# Designing a minibinder against a putative pre-16S rRNA nuclease

A helix-borne tryptophan, flanked by glutamates, marks one side of the site examined here on a putative pre-16S rRNA nuclease from Actinomycetota. The site continues across valine-rich strands to helices that mix nonpolar and charged residues. All structures and binding outcomes came from computation, and none was measured.

Target sequence: MRSVRVLALDLGAKRIGVAVSDSDGRVATPVTVVQRHGDKQRLHRELADLVTEWEAELVVVGLPIDLRGEVGPAAAGVLAERADLEKVLPVPVEVHDERMTTRIAERALQERGDMDGRDRRKVIDMVAASVILQDWLDARRSAEPGDRDHDE

Starting binder, 76 residues: LEEVLEELKYTYKNAKDKHVKDAARALVTAIRFAINESRKVALVVAEYQLEQVTKYYGESAIGAQKLIRYVIEALQ

Structure prediction before any mutation:
């Protein structure tokens, strides 16, 4: 019964997508989008409030490495903000490679596509955070021998 | 939508099936988003949630799937 609730952030330039894991740590669910205001400290307190509300024990942040695997300006910005978040959030903050995450979210939404651009961006942001978290959860289950089958 | 929200809160508090409780918790968030921001976005998010729950749990989460479908219909 050792479920760890995990909250994931997609740290966009204008918006932050938020997702959380279920009680078994197996399925990620989109939660909301947080708009970036000019006050970074207030923004980070809003994120800390979400961590507390969901009782998360870990935060995972998407790392937007480019398709070649290089750290460009976007990824460098995320790493810097992650360092700031670690100082204020009450739980550890990890990063996770998100190279294909946004494209996966966009493809999943193309077939639903009678939505205007504003609503579509909100869905993409929320689903992208969920895809980041789902990929992280799937990798963890594969790497943890014995937890799934109890004394296999 | 307010009535659906109250039903979901009750379900989260009282359901014994953990998949149903998890679904209800997430659906409360989706309904709040529908009320405050966008009903169409909430609908797509709920449809995505149904796909993910079905993919990872299948028949072991039939109650959760039914609850998510109920909310999808209310959002339409």
């Amino acid at each position: 019964m050792r479920s760890v609730r995990v909250l994931a952030l997609d740290l966009g330039a204008k918006r932050i997508g938020v997702a959380v894991s279920d009680s078994d740590g197996r399925v990620a669910t989109p939660v909301t989008v947080v708009q970036r205001h000019g006050d970074k400290q207030r923004l980070h307190r809003e994120l800390a409030d979400l961590v507390t509300e969901w009782e998360a024990e870990l935060v995972v942040v998407g790392l937007p490495i480019d398709l070649r695997g290089e750290v460009g300006p976007a990824a460098a910005g995320v790493l810097a903000e992650r360092a700031d978040l670690e100082k204020v959030l009450p739980v550890p903050v990890e990063v996770h490679d998100e190279r294909m995450t946004t494209r996966i979210a966009e493809r999943a939404l193309q077939e639903r596509g009678d939505m205007d651009g504003r609503d579509r961006r909100k869905v993409i942001d929320m689903v992208a955070a969920s895809v980041i978290l789902q990929d992280w959860l799937d990798a963890r289950r594969s790497a943890e021998p014995g937890d799934r089958d109890h004394d296999e | 939508l307010e009535e659906v929200l109250e039903e979901l809160k009750y379900t989260y508090k009282n359901a014994k099936d953990k998949h149903v409780k998890d679904a209800a918790r997430a659906l409360v968030t989706a309904i709040r988003f529908a009320i405050n921001e966008s009903r169409k976005v909430a609908l797509v998010v709920a449809e995505y949630q149904l796909e993910q729950v079905t993919k990872y749990y299948g028949e072991s989460a039939i109650g959760a799937q039914k609850l998510i479908r109920y909310v999808i219909e209310a959002l339409q």

The binder met the target through its second and third helices and the loop between them. Each candidate was built on the best design so far and compared with it.

## 1. Binder positions 44, 52 and 57

With valine 44 to tryptophan, glutamine 52 to valine and tyrosine 57 to alanine, predicted binding suffered badly. Trp44 kept the valine's contacts with target Arg112, Met115 and Val123 and added Ala108, Leu109 and Val127, while Val52 settled against target Val27. Ala57, however, gave up the tyrosine's hydrogen bond to target Asp22 and its packing on Arg26. That loss may have outweighed the gains, or the tryptophan may have been too bulky. The starting design stayed.

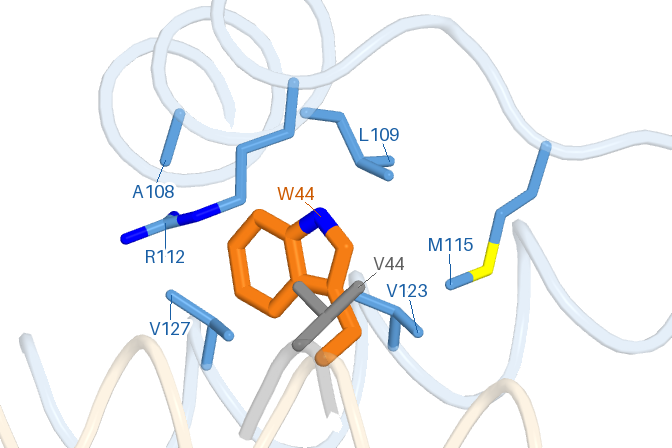
Valine 44 to tryptophan near target Leu109, Arg112, Met115 and Val123, with the old side chain gray, the new one orange and target residues blue. These views use one predicted model apiece and draw its polar contacts as dashes; the description keeps to bonds found in a majority of the models.

## 2. Binder position 56

Tyrosine 56 to histidine was best thought of as neutral for predicted binding, and was not kept. This third-helix residue still lay against target Val27 and hydrogen-bonded through its backbone to Arg26. It lost contact with target Gln134 and Asp138, apparently at little cost.

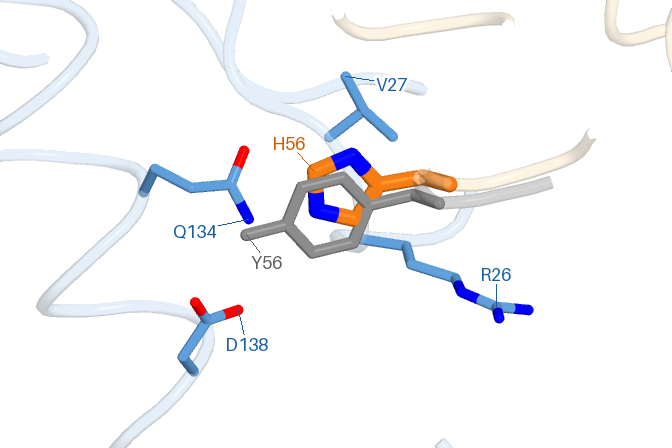
Tyrosine 56 to histidine with target Arg26, Val27, Gln134 and Asp138.

## 3. Binder position 56

Tyrosine 56 to phenylalanine produced modelled binding about equivalent to the best design so far, which stayed. Removing the hydroxyl removed only the hydrogen bond to target Asp138, again suggesting that this bond was dispensable.

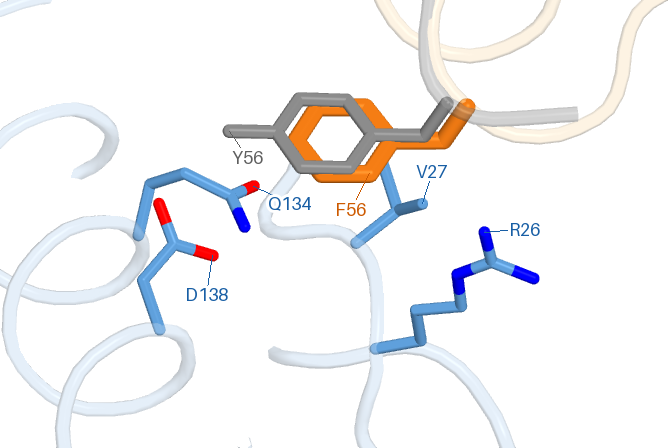
Tyrosine 56 to phenylalanine with target Arg26, Val27, Gln134 and Asp138.

## 4. Binder positions 25, 48 and 56

The model said that arginine 25 to isoleucine, tyrosine 48 to lysine and tyrosine 56 to phenylalanine greatly weakened the interface, so they were dropped. Ile25 still touched target Trp54 but could not hydrogen-bond to the Glu53 backbone. Lys48 kept target Pro30 and lost Val127 and Ser130, putting a charge where a ring had covered largely nonpolar surface. Phe56 retained only target Val27, but it had been tolerated alone, so the other mutations were likelier causes.

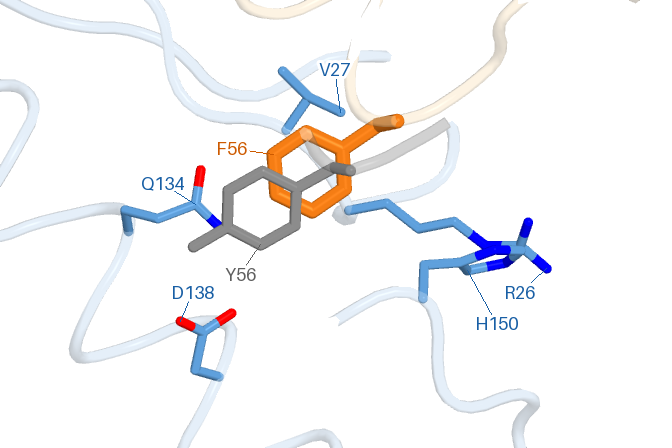
Tyrosine 56 to phenylalanine beside target Arg26, Val27, Gln134 and Asp138.

## 5. Binder position 51

As for glutamate 51 to tyrosine, predicted binding was essentially unaffected. The glutamate had only grazed target Arg112, and the tyrosine found no lasting partner. Neighboring Gln52 gained hydrogen bonds to target Gln134 and the Ala28 backbone without evident benefit, and the mutation was left behind.

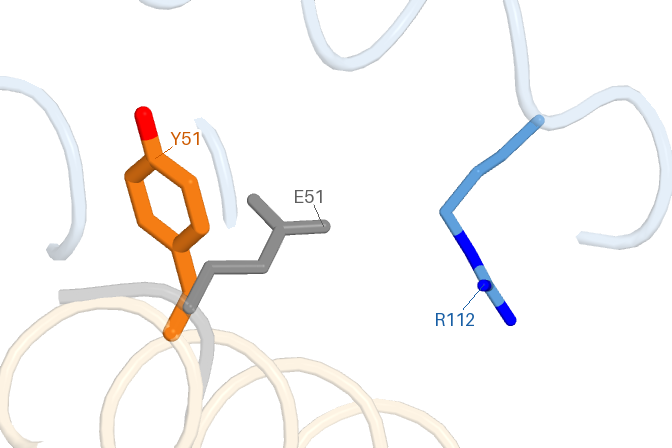
Glutamate 51 to tyrosine with target Arg112.

## 6. Binder positions 18, 25 and 41

Lysine 18 to histidine, arginine 25 to tyrosine and valine 41 to glycine amounted to a predicted downgrade, and were discarded. His18 traded a salt bridge with target Asp24 for a hydrogen bond, and Tyr25 kept target Trp54 but lost the Glu53 backbone. Gly41 gave up the valine's packing against target Asp119, Lys122 and Val123, and glycine also tends to destabilize helices. Any of these could have contributed.

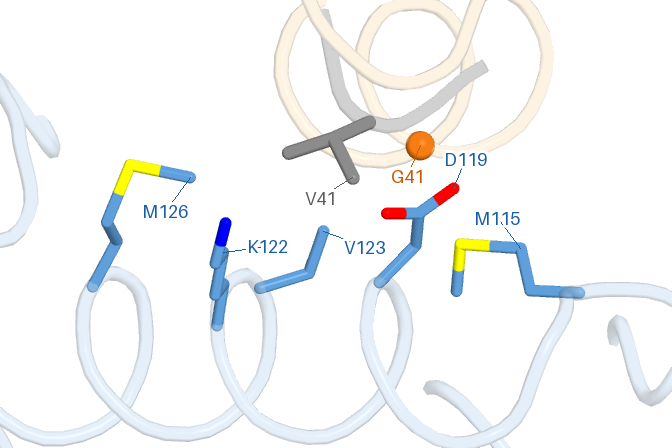
Valine 41 to glycine with target Met115, Asp119, Lys122, Val123 and Met126.

## 7. Binder positions 29, 38 and 47

Threonine 29 to leucine, serine 38 to aspartate and glutamate 47 to tryptophan gave far looser modelled binding than the best design so far, which stood. Leu29 reached target Trp54 as well as Val31. Asp38 paired with target Lys122, but placed a negative charge beside Asp119, the serine's former hydrogen-bond partner. Trp47 forfeited the salt bridge to target Arg112. The poorer charge matching was a plausible cause, though untested separately.

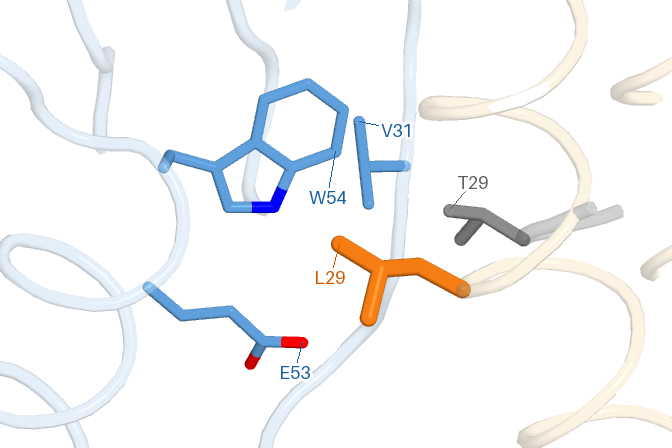
Threonine 29 to leucine with target Val31, Glu53 and Trp54.

## 8. Binder positions 18, 45 and 57

According to the model, lysine 18 to serine, valine 45 to phenylalanine and tyrosine 57 to aspartate weakened the interface severely, and none was retained. Ser18 was too short to reach target Asp24. Phe45 added target Val31 to the valine's Pro30 and Met126. Asp57 formed a salt bridge with target Arg26, but lost the ring's packing and faced the like charge of target Asp22. The new contacts apparently did not compensate.

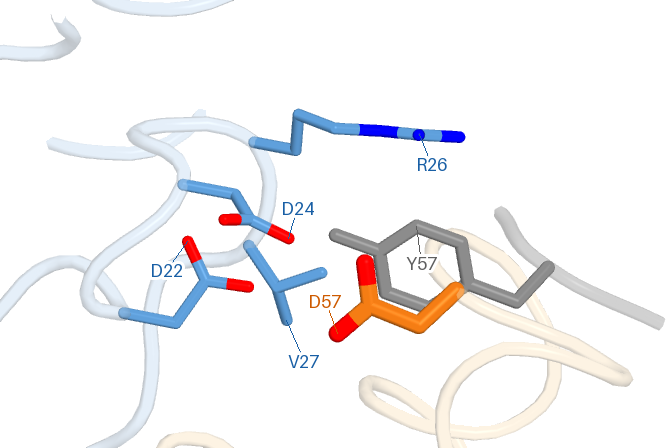
Tyrosine 57 to aspartate with target Asp22, Asp24, Arg26 and Val27.

## 9. Binder positions 18, 38 and 56

Under lysine 18 to methionine, serine 38 to glutamine and tyrosine 56 to phenylalanine, computed binding suffered heavily. Met18 lost the salt bridge to target Asp24, Gln38 lost the hydrogen bond to target Asp119, and nearby Glu37 parted from target Lys122. Since Phe56 was neutral alone, suspicion fell on positions 18 and 38. The starting design remained.

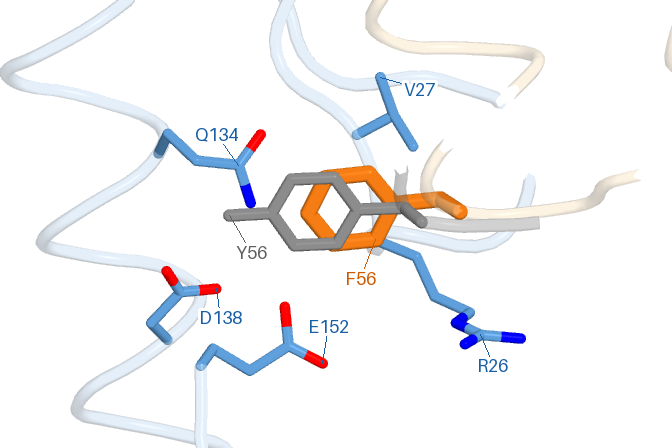
Tyrosine 56 to phenylalanine near target Arg26, Val27, Gln134 and Asp138.

## 10. Binder position 56

Tyrosine 56 to arginine counted as neutral for predicted binding, and was not adopted. Arginine preserved the other contacts and formed a salt bridge with target Asp138. Every substitution made here alone had kept the backbone bond to target Arg26 and the packing on Val27, which perhaps mattered more than the side chain's tip.

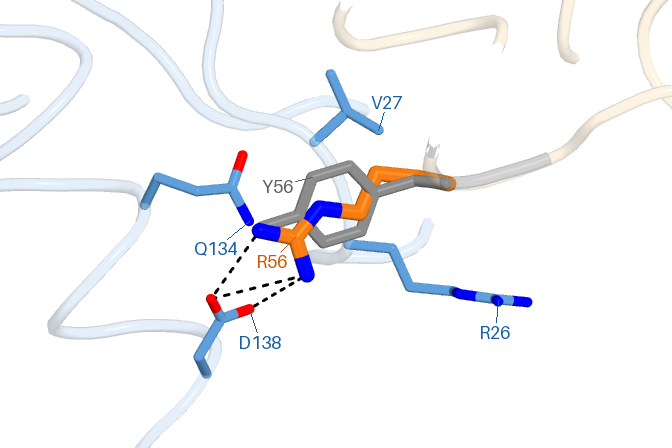
Tyrosine 56 to arginine with target Arg26, Val27, Gln134 and Asp138.

## 11. Binder position 38

Serine 38 to lysine produced looser predicted binding than the best design so far, and was set aside. A salt bridge replaced the hydrogen bond to target Asp119, so the contacts did not explain the decline. This loop may simply prefer a small, neutral residue, which would also fit the aspartate and glutamine candidates.

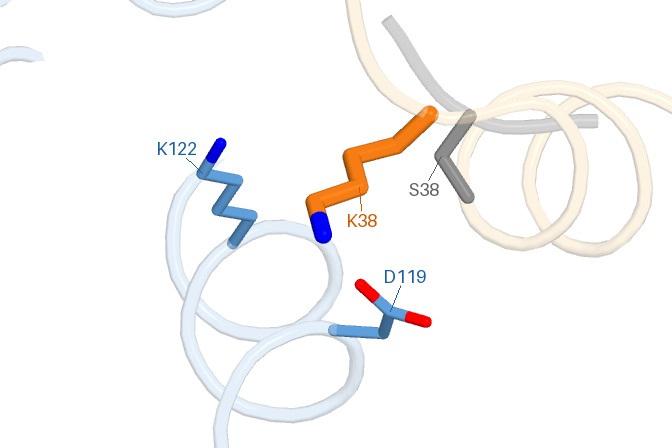
Serine 38 to lysine with target Asp119 and Lys122.

## 12. Binder position 29

The model indicated that threonine 29 to alanine strengthened the interface, and this candidate became the best design so far. Ala29 packed against target Val31 and Trp54, while binder Arg25 gained a salt bridge to target Glu55. Leucine had also reached Trp54, so that contact alone was an uncertain explanation. A small, helix-favoring residue may have let the second helix sit more snugly.

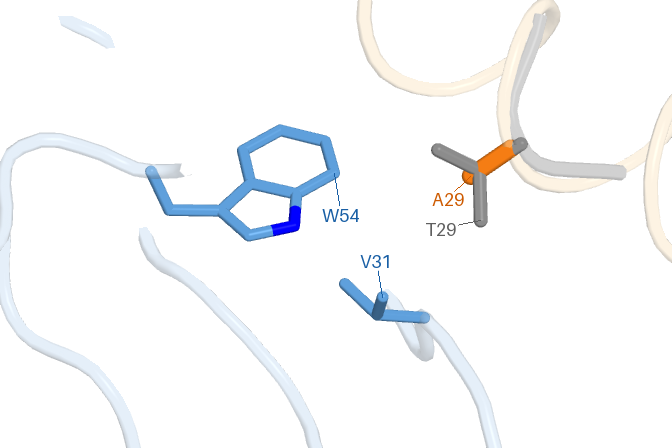
Threonine 29 to alanine with target Val31 and Trp54.

## 13. Binder positions 22, 25 and 45

When it came to aspartate 22 to leucine, arginine 25 to phenylalanine and valine 45 to tryptophan, predicted binding fell sharply. Leu22 lost the hydrogen bonds to target Ser23, and Phe25 lost the polar links to target Glu53 and Glu55. Both packed on target Trp54, which Ala29 no longer touched. Trp45 spread onto target Val31 and Thr32 and hydrogen-bonded to the Pro30 backbone. Added bulk seemed a poor exchange for the polar contacts, and the Ala29 design stayed.

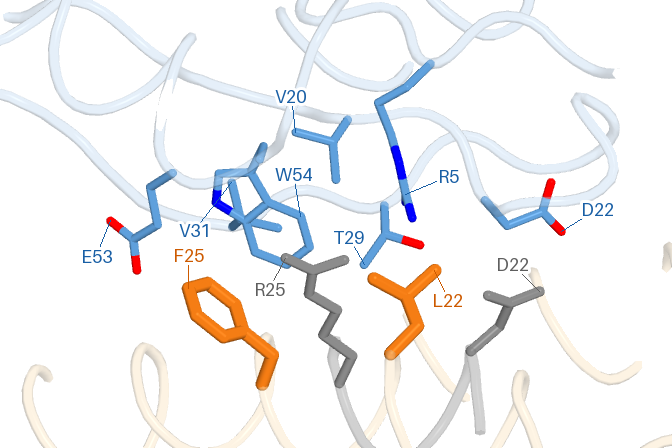
Aspartate 22 to leucine and arginine 25 to phenylalanine with target Asp22, Val31, Glu53 and Trp54.

## 14. Binder position 55

Lysine 55 to tyrosine could be regarded as neutral for modelled binding. Neither side chain held a lasting contact with the target from this third-helix position, and the mutation was not carried forward.

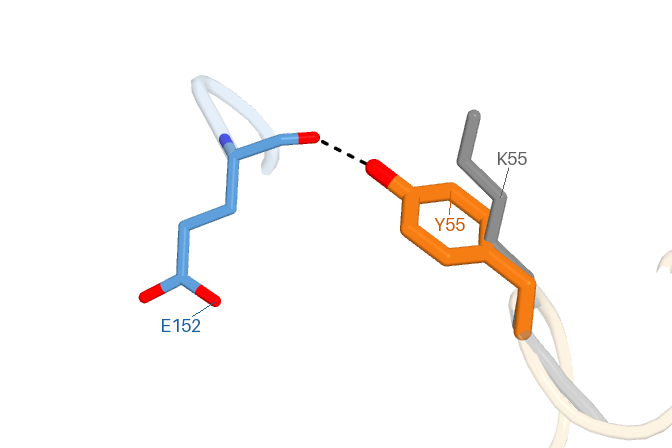
Lysine 55 to tyrosine with target Glu152.

## 15. Binder position 22

Aspartate 22 to tyrosine gave much looser computed binding than the best design so far, and was rejected. It removed a like-charge pairing with target Asp22 and made hydrogen bonds to target Val20 and Thr29. Yet the bonds to target Ser23 vanished, and binder Arg25 lost its salt bridge with target Glu55. As with leucine, a larger residue probably disturbed a polar arrangement that suited the short aspartate.

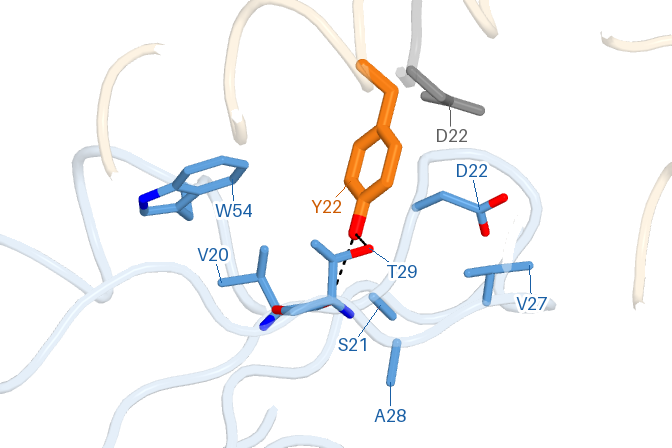
Aspartate 22 to tyrosine with target Val20, Ser21, Asp22 and Thr29.

## 16. Binder positions 30, 37 and 60

In the model, alanine 30 to glutamine, glutamate 37 to aspartate and serine 60 to glutamate strengthened the interface, and all were kept. Gln30 hydrogen-bonded to the backbone of target Val31, where alanine had made no contact. Asp37 kept the salt bridge to target Lys122 and also packed against it. Loop residue 60 stayed clear of the target, and Ala29 lost its contact with target Trp54. No mutation could be credited individually.

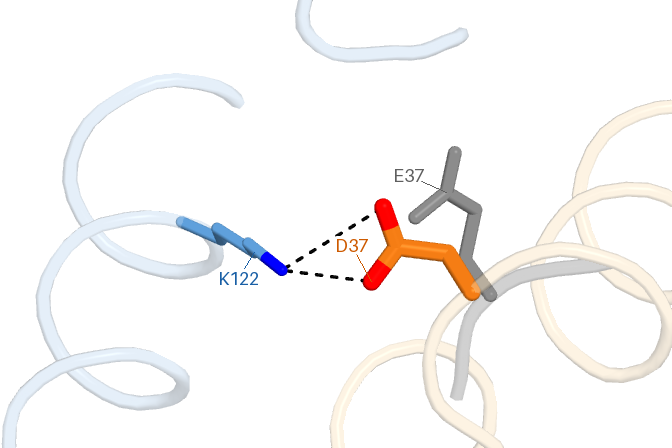
Glutamate 37 to aspartate with target Lys122.

## What this target wants from a binder

The best design overall was candidate 16, carrying Ala29, Gln30, Asp37 and Glu60. Its interface was confidently modelled, and its predicted binding far exceeded that of the start.

Final binder: LEEVLEELKYTYKNAKDKHVKDAARALVAQIRFAINDSRKVALVVAEYQLEQVTKYYGEEAIGAQKLIRYVIEALQ

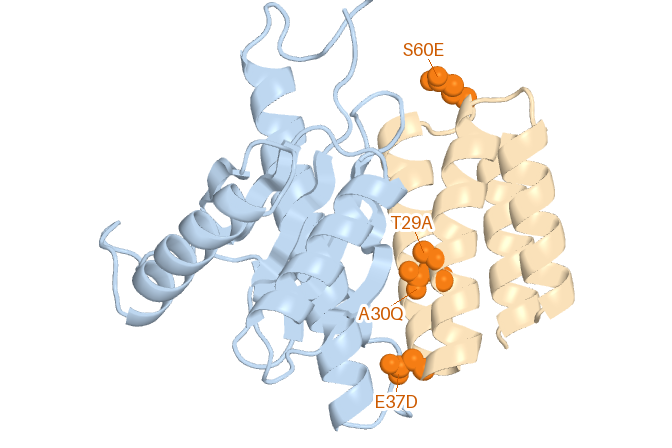
The final complex, with the target pale blue, the binder pale orange and side chains that differ from the start as orange spheres.

The predictions favored a nonpolar center, with binder Phe33, Val41, Val44, Val45 and Tyr48 covering target Pro30, Val123, Met126 and Val127, and a small alanine at 29 against target Val31. Around it, they favored matched polar partners, given binder first: Lys18 with Asp24, Asp22 with Ser23, Arg25 with Glu53 and Glu55, Gln30 with the Val31 backbone, Asp37 with Lys122, Ser38 with Asp119, Glu47 with Arg112, and Tyr57 with Asp22. Binder positions 51, 55 and 56 tolerated the changes tried.

The clearest predicted things to avoid were tyrosine at 22 and lysine at 38, each tested alone. Candidates that enlarged the valines at 44 or 45, stripped Val41, or replaced Lys18, Arg25, Glu47, Tyr48 or Tyr57 also fared worse, though always alongside other mutations.